Client: This site mixes hydrophobic strands with loops rich in asparagine and charged residues. How can an antibody cover the greasy parts while satisfying the polar ones? The target is the ubiquinol-cytochrome c reductase iron-sulfur subunit from Flexistipes, possibly just one domain.

Target: MDNNINVLSIKCTHLGCTLNVAGDIFKCPCHGSEFKLNGEVIKGPASRDLKEIDFKIENNKIIIYL

Starting Fv: VH: QVQLVESGGGVVQPGRSLRLSCAASGFTFSDYSMHWVRQAPGKGLEWVAVMRYDGGKKDYVDSVKGRFTISRDNSKNTLYLQMNRLRAEDTAVYYCARDSPEIIGDVYIRRPGGMGVWGQGTTVTVSS VL: DIQMTQSPSSLSASVGDRVTITCRASQGVVSFLGWYQQKPGKAPKRLIYAASILQSGVPSRFSGSGSGTEFTLTISSVQPEDFVTYYCLQYYSLPPTFGGGTKVEIK

Predicted starting complex, target first:
Amino acid sequence: MDNNINVLSIKCTHLGCTLNVAGDIFKCPCHGSEFKLNGEVIKGPASRDLKEIDFKIENNKIIIYL
Amino acid sequence: QVQLVESGGGVVQPGRSLRLSCAASGFTFSDYSMHWVRQAPGKGLEWVAVMRYDGGKKDYVDSVKGRFTISRDNSKNTLYLQMNRLRAEDTAVYYCARDSPEIIGDVYIRRPGGMGVWGQGTTVTVSS
Amino acid sequence: DIQMTQSPSSLSASVGDRVTITCRASQGVVSFLGWYQQKPGKAPKRLIYAASILQSGVPSRFSGSGSGTEFTLTISSVQPEDFVTYYCLQYYSLPPTFGGGTKVEIK
């Protein structure tokens, strides 16, 4: 059991700017896209949800597959 | 501004009940797991209970199971701890704490239990 | 439950000293370990999360290292405001568990 771990890329799906956490959303400083903290897009110009990142726990490490 | 404010502490006799409240502001309360943590006078920190965001699942430290009930009212942005059959050993400052997800490099890790935001605490004294 | 053994329980240091505090977990916790500072009469404040990531606003003299079962908080040059109590917390599995604490005292 992964203890409800969820891993998201915080690169905006518009042009790849790194998102900021702004209260309860991700906000893109480049063009103003907004995402819920679960990764769902809620304001453009981005049109796709944030990328879910695969991971595993092995040898007491979390391995993130970028 | 994210803020947690506890209330409801006081002096009570053993066997009595108290209900603690934690008023939350500055964030979407229903999206976060919430914890109670206590600290007996001169002692270390002890985790007490969690109310998880994902359907309101609860868990407790063994010493309070059956006596304490954690609950939340999302319409009031308030976390509660109902403490029944209080004992002298329950004497402590009680803190409410919010999970804080982690940002590491270019990734965001959503995981309960991080406890990144804390209230200032409310004092419970159980004394004859 | 995962037991956290924190050492030392107290230590004495002079301003400018390097201070090292250790936590050992009874089972592997990956890197889901936080370090907290608590001033007398105040709530704990998170310094470090994910074993090594500095919380925003925390001075760079604080650092964390380790993974699995052994973790270290280091203060590279202790300042007058750092003579307070520190706790580790594993948040890998329920119940989350704290170490017993380390009081850093002025010599």

Consultant: All structures and binding effects here are computational predictions, with no experimental measurements behind them. H: and L: mark the heavy and light chains, unprefixed residues belong to the target, and numbering is sequential along each chain.

Initially, CDR-H3 pairs like an extra strand, with H:D106, H:Y108 and H:R110 making backbone hydrogen bonds to I10, L8 and N6. Each candidate is compared with the parent, the best design so far.

Client: What about G to V at position H:105 and R to Y at position H:110?

Consultant: H:G105 grazes I10, while H:R110 pairs with N6. The predicted effect is negative. No reliable binding mode emerges, so the cause is unclear.

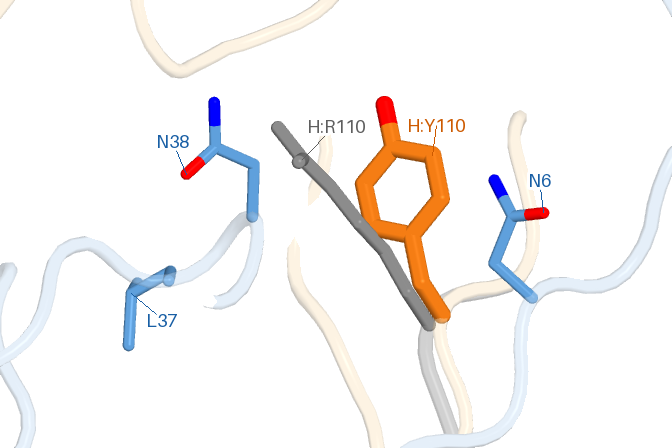
R to Y at position H:110 near target N6, L37 and N38, with the old side chain gray, the new one orange and target residues blue. Each close-up shows one of several predicted models, with close polar atoms joined by dashes; the discussion ignores those that don't recur across predictions.

Client: And G to Y at position L:28?

Consultant: This CDR-L1 glycine brushes N60. The change is predicted to be damaging, leaving the placement uncertain. Perhaps the loop needs glycine's flexibility or lacks room for a ring.

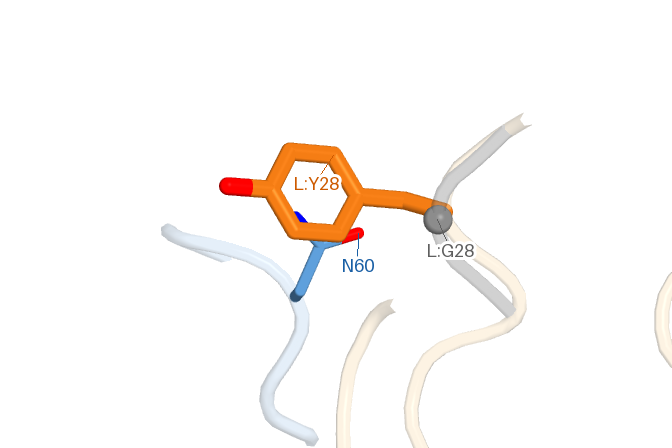
G to Y at position L:28 near target N60, with the variant overlaid on the parent's pose.

Client: What about R to S at position H:111, Y to S at position L:92 and S to N at position L:93?

Consultant: H:R111 lies against I5. In CDR-L3, L:Y92 makes a backbone hydrogen bond with N3, and L:S93 has no lasting contact. Predicted affinity rises, making this the parent. H:S111 pairs backbone to backbone with N6, L:S92 skims I57, and L:N93 stays free. Smaller side chains may let the backbones approach, though the credit cannot be divided.

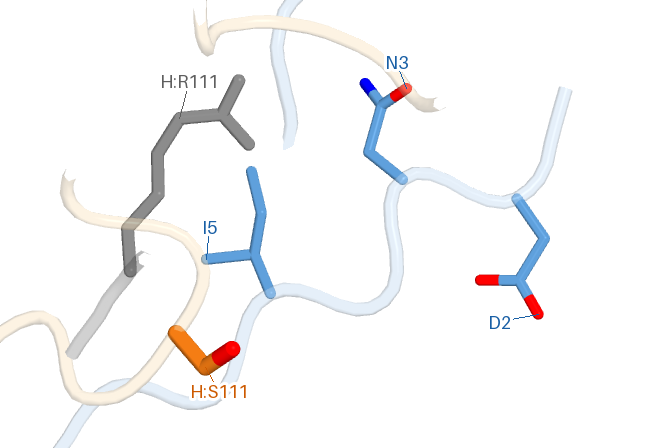
R to S at position H:111, with target D2, N3 and I5.

Client: How about Y to R at position H:32 and Y to L at position H:108?

Consultant: H:Y32, in CDR-H1, lightly touches D24 and L37. H:Y108 pairs with L8 and rests against L8, I10 and F26. The candidate outperforms in silico, and both changes carry forward. H:L108 keeps those contacts except I10, while H:R32 still only grazes its neighbors. Leucine may fit the hydrophobic patch better, or arginine may complement acidic D24.

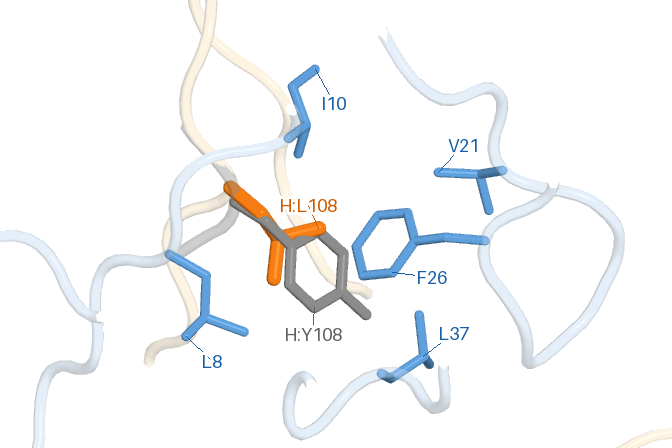
Y to L at position H:108, with target L8, I10, V21, F26 and L37.

Client: Suppose we take D to P at position H:31, R to Y at position H:32 and G to P at position L:28?

Consultant: H:D31 has no stable contact, H:R32 brushes D24 and L37, and L:G28 brushes N60. Predicted affinity falls sharply. H:P31 meets L37, but H:Y32 loses touch with D24, and H:T28 loses its backbone hydrogen bond there. The prolines may distort their loops, and losing the positive charge could contribute.

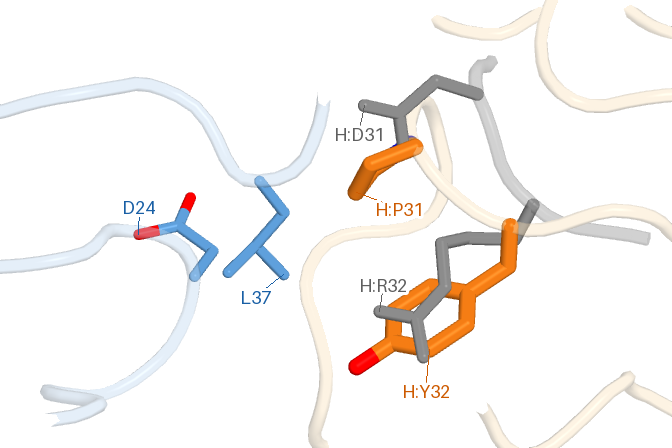
D to P at position H:31 and R to Y at position H:32, with target D24 and L37.

Client: What does I to L at position H:109 do?

Consultant: H:I109 sits against V7. The change is predicted to be tolerated, with about the same standing, so the parent stays. Leucine contacts I5 instead, apparently trading one hydrophobic partner for another.

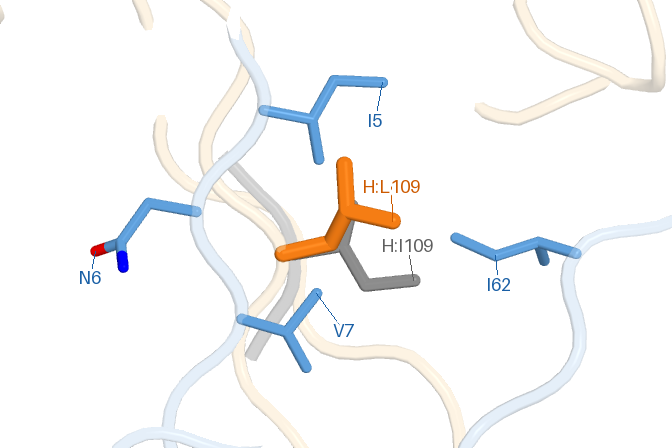
I to L at position H:109, with target I5, N6, V7 and I62.

Client: And R to F at position H:32 with R to Q at position H:110?

Consultant: H:R32 lies at the edge of D24 and L37, and H:R110 pairs with N6. The candidate underperforms in silico. H:Q110 keeps the pairing and contacts N38, while H:F32 only skims D24. Removing positive charge may matter, but neither change is isolated.

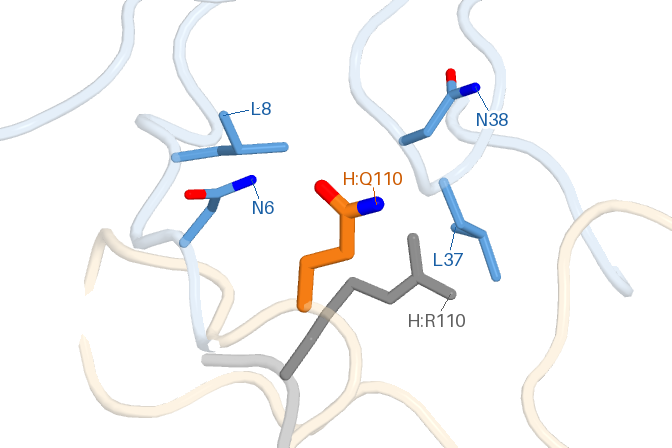
R to Q at position H:110, with target N6, L8, L37 and N38.

Client: What about R to Y at position H:32, R to H at position H:110 and V to S at position L:30?

Consultant: The arginines sit as before, and L:V30 leans on N60 and K61. This is predicted to be very harmful. The pose shifts: H:H110 adds a hydrogen bond to the L37 backbone, but L:S30 disengages and H:T28 loses a hydrogen bond to D24. Weakening both flanks of the interface probably outweighs the gain.

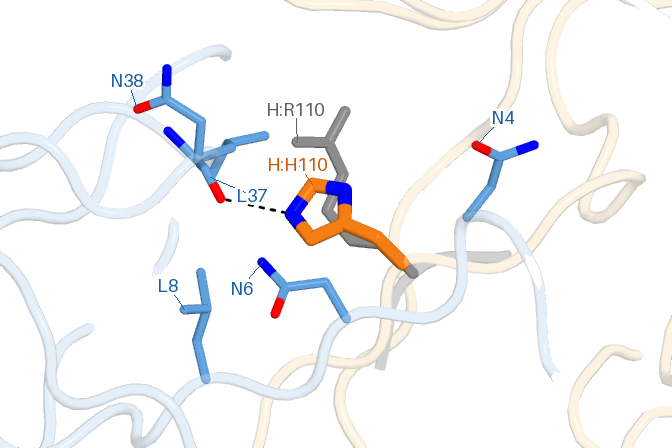
R to H at position H:110, with target N4, N6, L8, L37 and N38.

Client: How about D to K at position H:54, D to Y at position H:106 and I to K at position H:109?

Consultant: H:D54, in CDR-H2, hydrogen-bonds to N4. H:D106 pairs with I10 and lies against K11, and H:I109 contacts V7. The predicted effect is strongly negative, with no trustworthy pose. Plausible causes include placing lysine on a hydrophobic surface and removing the acid beside K11.

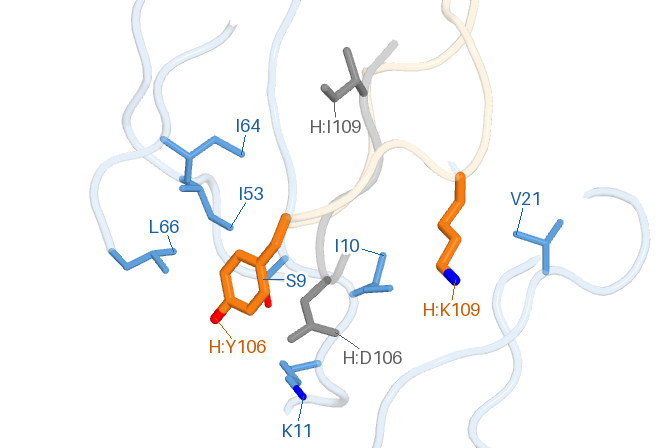
D to Y at position H:106 and I to K at position H:109, with target residues including S9, I10, K11 and I64.

Client: And T to V at position H:28 with L to F at position H:108?

Consultant: H:T28 has both backbone and side-chain hydrogen bonding with D24, while H:L108 nestles against L8 and F26. Predicted affinity falls steeply. H:F108 keeps the same partners, and H:V28 keeps the backbone bond but has no hydroxyl to offer D24. That loss may be costly, though the ring could also crowd its patch.

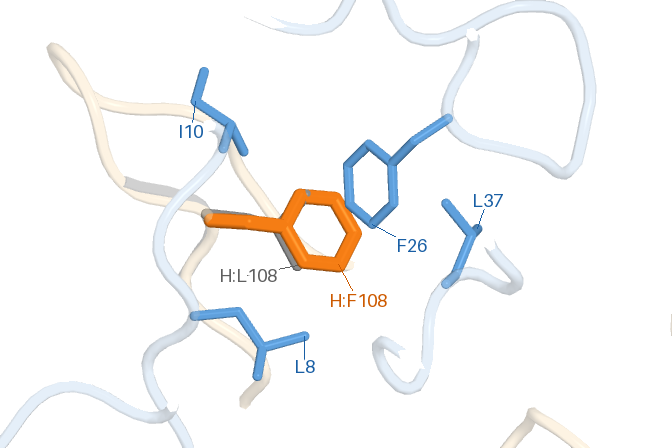
L to F at position H:108, with target L8, I10, F26 and L37.

Client: What about D to V at position H:106, V to L at position H:107 and P to N at position H:112?

Consultant: These residues contact I10 and K11, V7, and, faintly, N4, respectively. The combination is predicted to be harmful. Those contacts persist and H:L107 reaches I64, but H:I109 leaves V7. Losing the charge near K11 or proline's rigidity might be responsible.

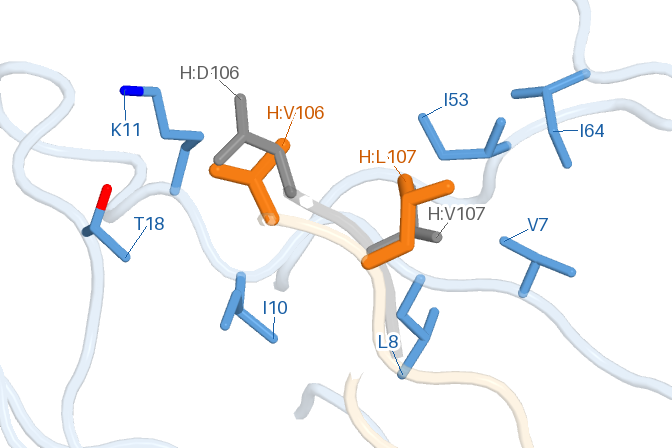
V to L at position H:107 and D to V at position H:106, with target residues including V7, I10, K11 and I64.

Client: And D to V at position H:106 with G to Y at position L:28 and S to N at position L:92?

Consultant: H:D106 meets I10 and K11, L:G28 grazes N60, and L:S92 has no persistent partner. The candidate underperforms badly in silico and cannot be placed reliably. The tyrosine is a suspect, since it has a similar effect on placement alone.

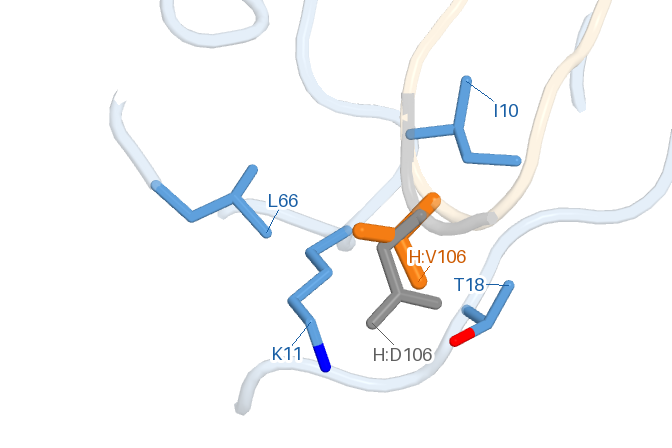
D to V at position H:106, with target I10, K11, T18 and L66.

Client: How about P to L at position H:101, L to W at position H:108 and P to Y at position H:112?

Consultant: The prolines lightly touch L37 and N4, respectively, and H:L108 contacts L8 and F26. This is predicted to be severely damaging. H:W108 additionally reaches I10 and L37, but H:L101 loses contact, H:Y112 only brushes I62, and CDR-H2 loses hydrogen bonds to N4. Extra bulk or a loosened CDR-H3 may disturb the fit.

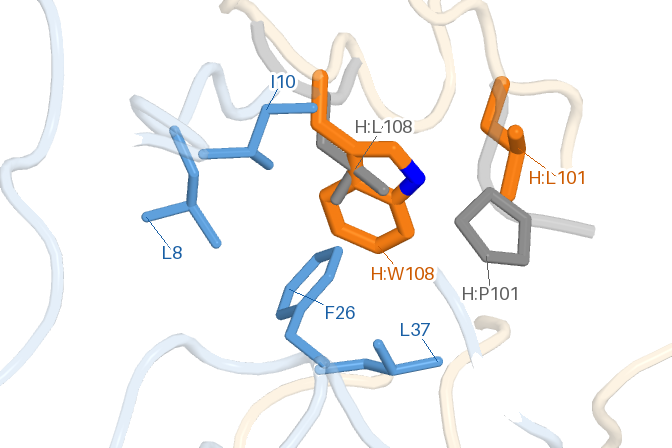
L to W at position H:108 and P to L at position H:101, with target L8, I10, F26 and L37.

Client: What about D to G at position H:54 and S to Q at position L:92?

Consultant: H:D54 touches and hydrogen-bonds to N4, while L:S92 has no regular contact. Predicted affinity falls. H:G54 loses N4, and the new contact between L:Q92 and I57 apparently does not compensate.

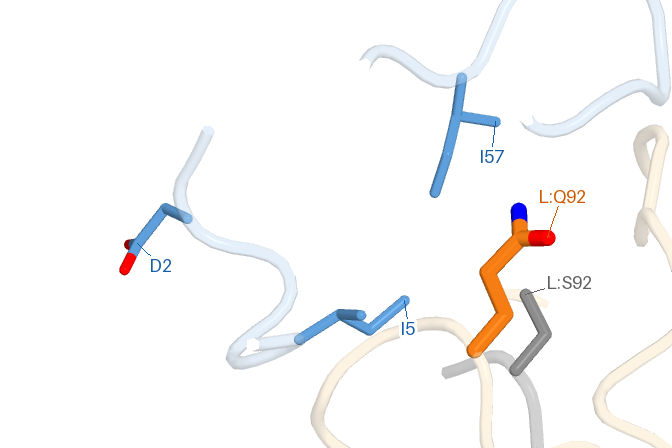
S to Q at position L:92, with target D2, I5 and I57.

Client: And I to V at position H:103, R to N at position H:110 and G to N at position L:28?

Consultant: H:I103 rests on V21, H:R110 pairs with N6, and L:G28 skims N60. The predicted effect is negative. The asparagines add hydrogen bonds to N6 and N60, but H:V103 only grazes I10 and V21, and H:I109 leaves V7. Reduced hydrophobic contact may outweigh the polar gains.

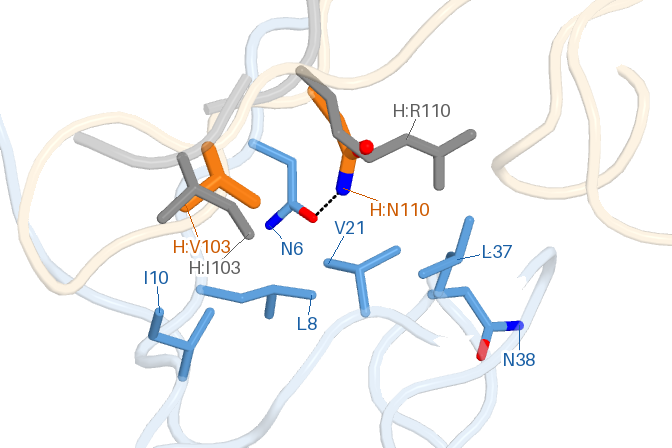
R to N at position H:110 and I to V at position H:103, with target residues including N6, I10 and V21.

Client: What does G to L at position H:113 do?

Consultant: This CDR-H3 glycine has no sustained target contact. The change is predicted to be advantageous and gives a new parent. H:L113 lies against D2 and N3, with a backbone hydrogen bond to N3. H:R52 now bonds to the D2 backbone, while H:Y53 and H:D54 release N4. Leucine probably provides a surface for the target's N-terminus to settle against.

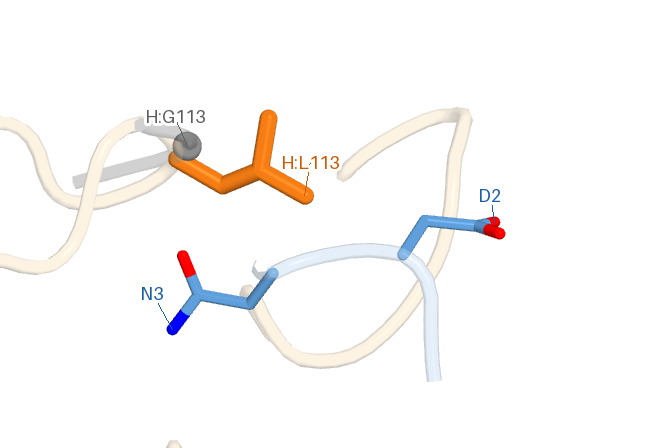
G to L at position H:113, with target D2 and N3.

Client: And F to D at position L:32?

Consultant: This CDR-L1 ring contacts M1, I5 and I62. Predicted affinity falls sharply. Aspartate makes no lasting contact, the pose shifts, and H:T28 and H:R32 lose their bonds to D24. A small charged group is probably a poor substitute in this hydrophobic cluster.

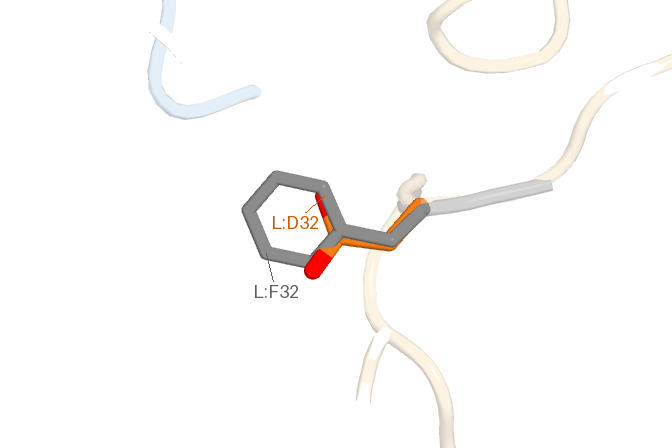
F to D at position L:32, with the parent overlaid on the new pose and no target residue near enough to draw.

Client: Which design comes out best?

Consultant: The parent carrying H:R32, H:L108, H:S111, H:L113, L:S92 and L:N93. It far outperforms the start in silico, with a confidently modelled interface.

Final Fv: VH: QVQLVESGGGVVQPGRSLRLSCAASGFTFSDRSMHWVRQAPGKGLEWVAVMRYDGGKKDYVDSVKGRFTISRDNSKNTLYLQMNRLRAEDTAVYYCARDSPEIIGDVLIRSPLGMGVWGQGTTVTVSS VL: DIQMTQSPSSLSASVGDRVTITCRASQGVVSFLGWYQQKPGKAPKRLIYAASILQSGVPSRFSGSGSGTEFTLTISSVQPEDFVTYYCLQYSNLPPTFGGGTKVEIK

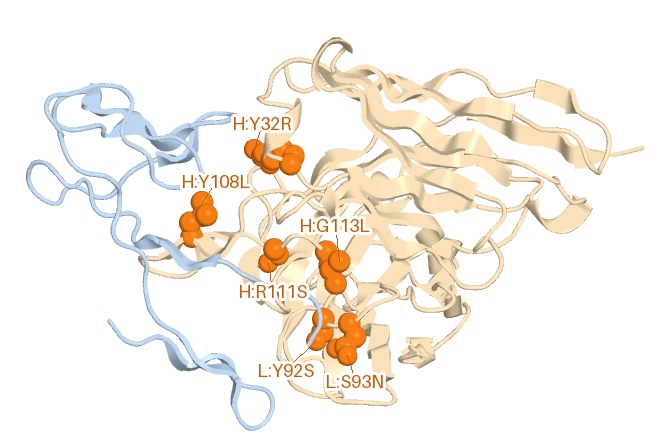
The final complex, with the target pale blue, the binder pale orange and side chains that differ from the start as orange spheres.

Client: So what does this target want?

Consultant: The predictions favor backbone pairing from H:106, H:108 and H:110 to I10, L8 and N6, supported by aliphatic side chains at H:103, H:107, H:108 and H:109 against V21, V7, F26 and I5. Leucine at H:113 and a hydrophobic ring at L:32 hold the N-terminal region, and these have the clearest single-change evidence.

Less certainly, the predictions favor a hydroxyl at H:28 and a positive charge at H:32, which forms a salt bridge with D24 in the final model. The same goes for aspartate at H:106, arginine at H:110, valine at L:30 and serine at H:111 and L:92. They disfavor aspartate at L:32, tyrosine at L:28 and, from combined changes only, rings at H:108 or removing the CDR-H3 prolines. Added contacts alone do not ensure better predicted binding.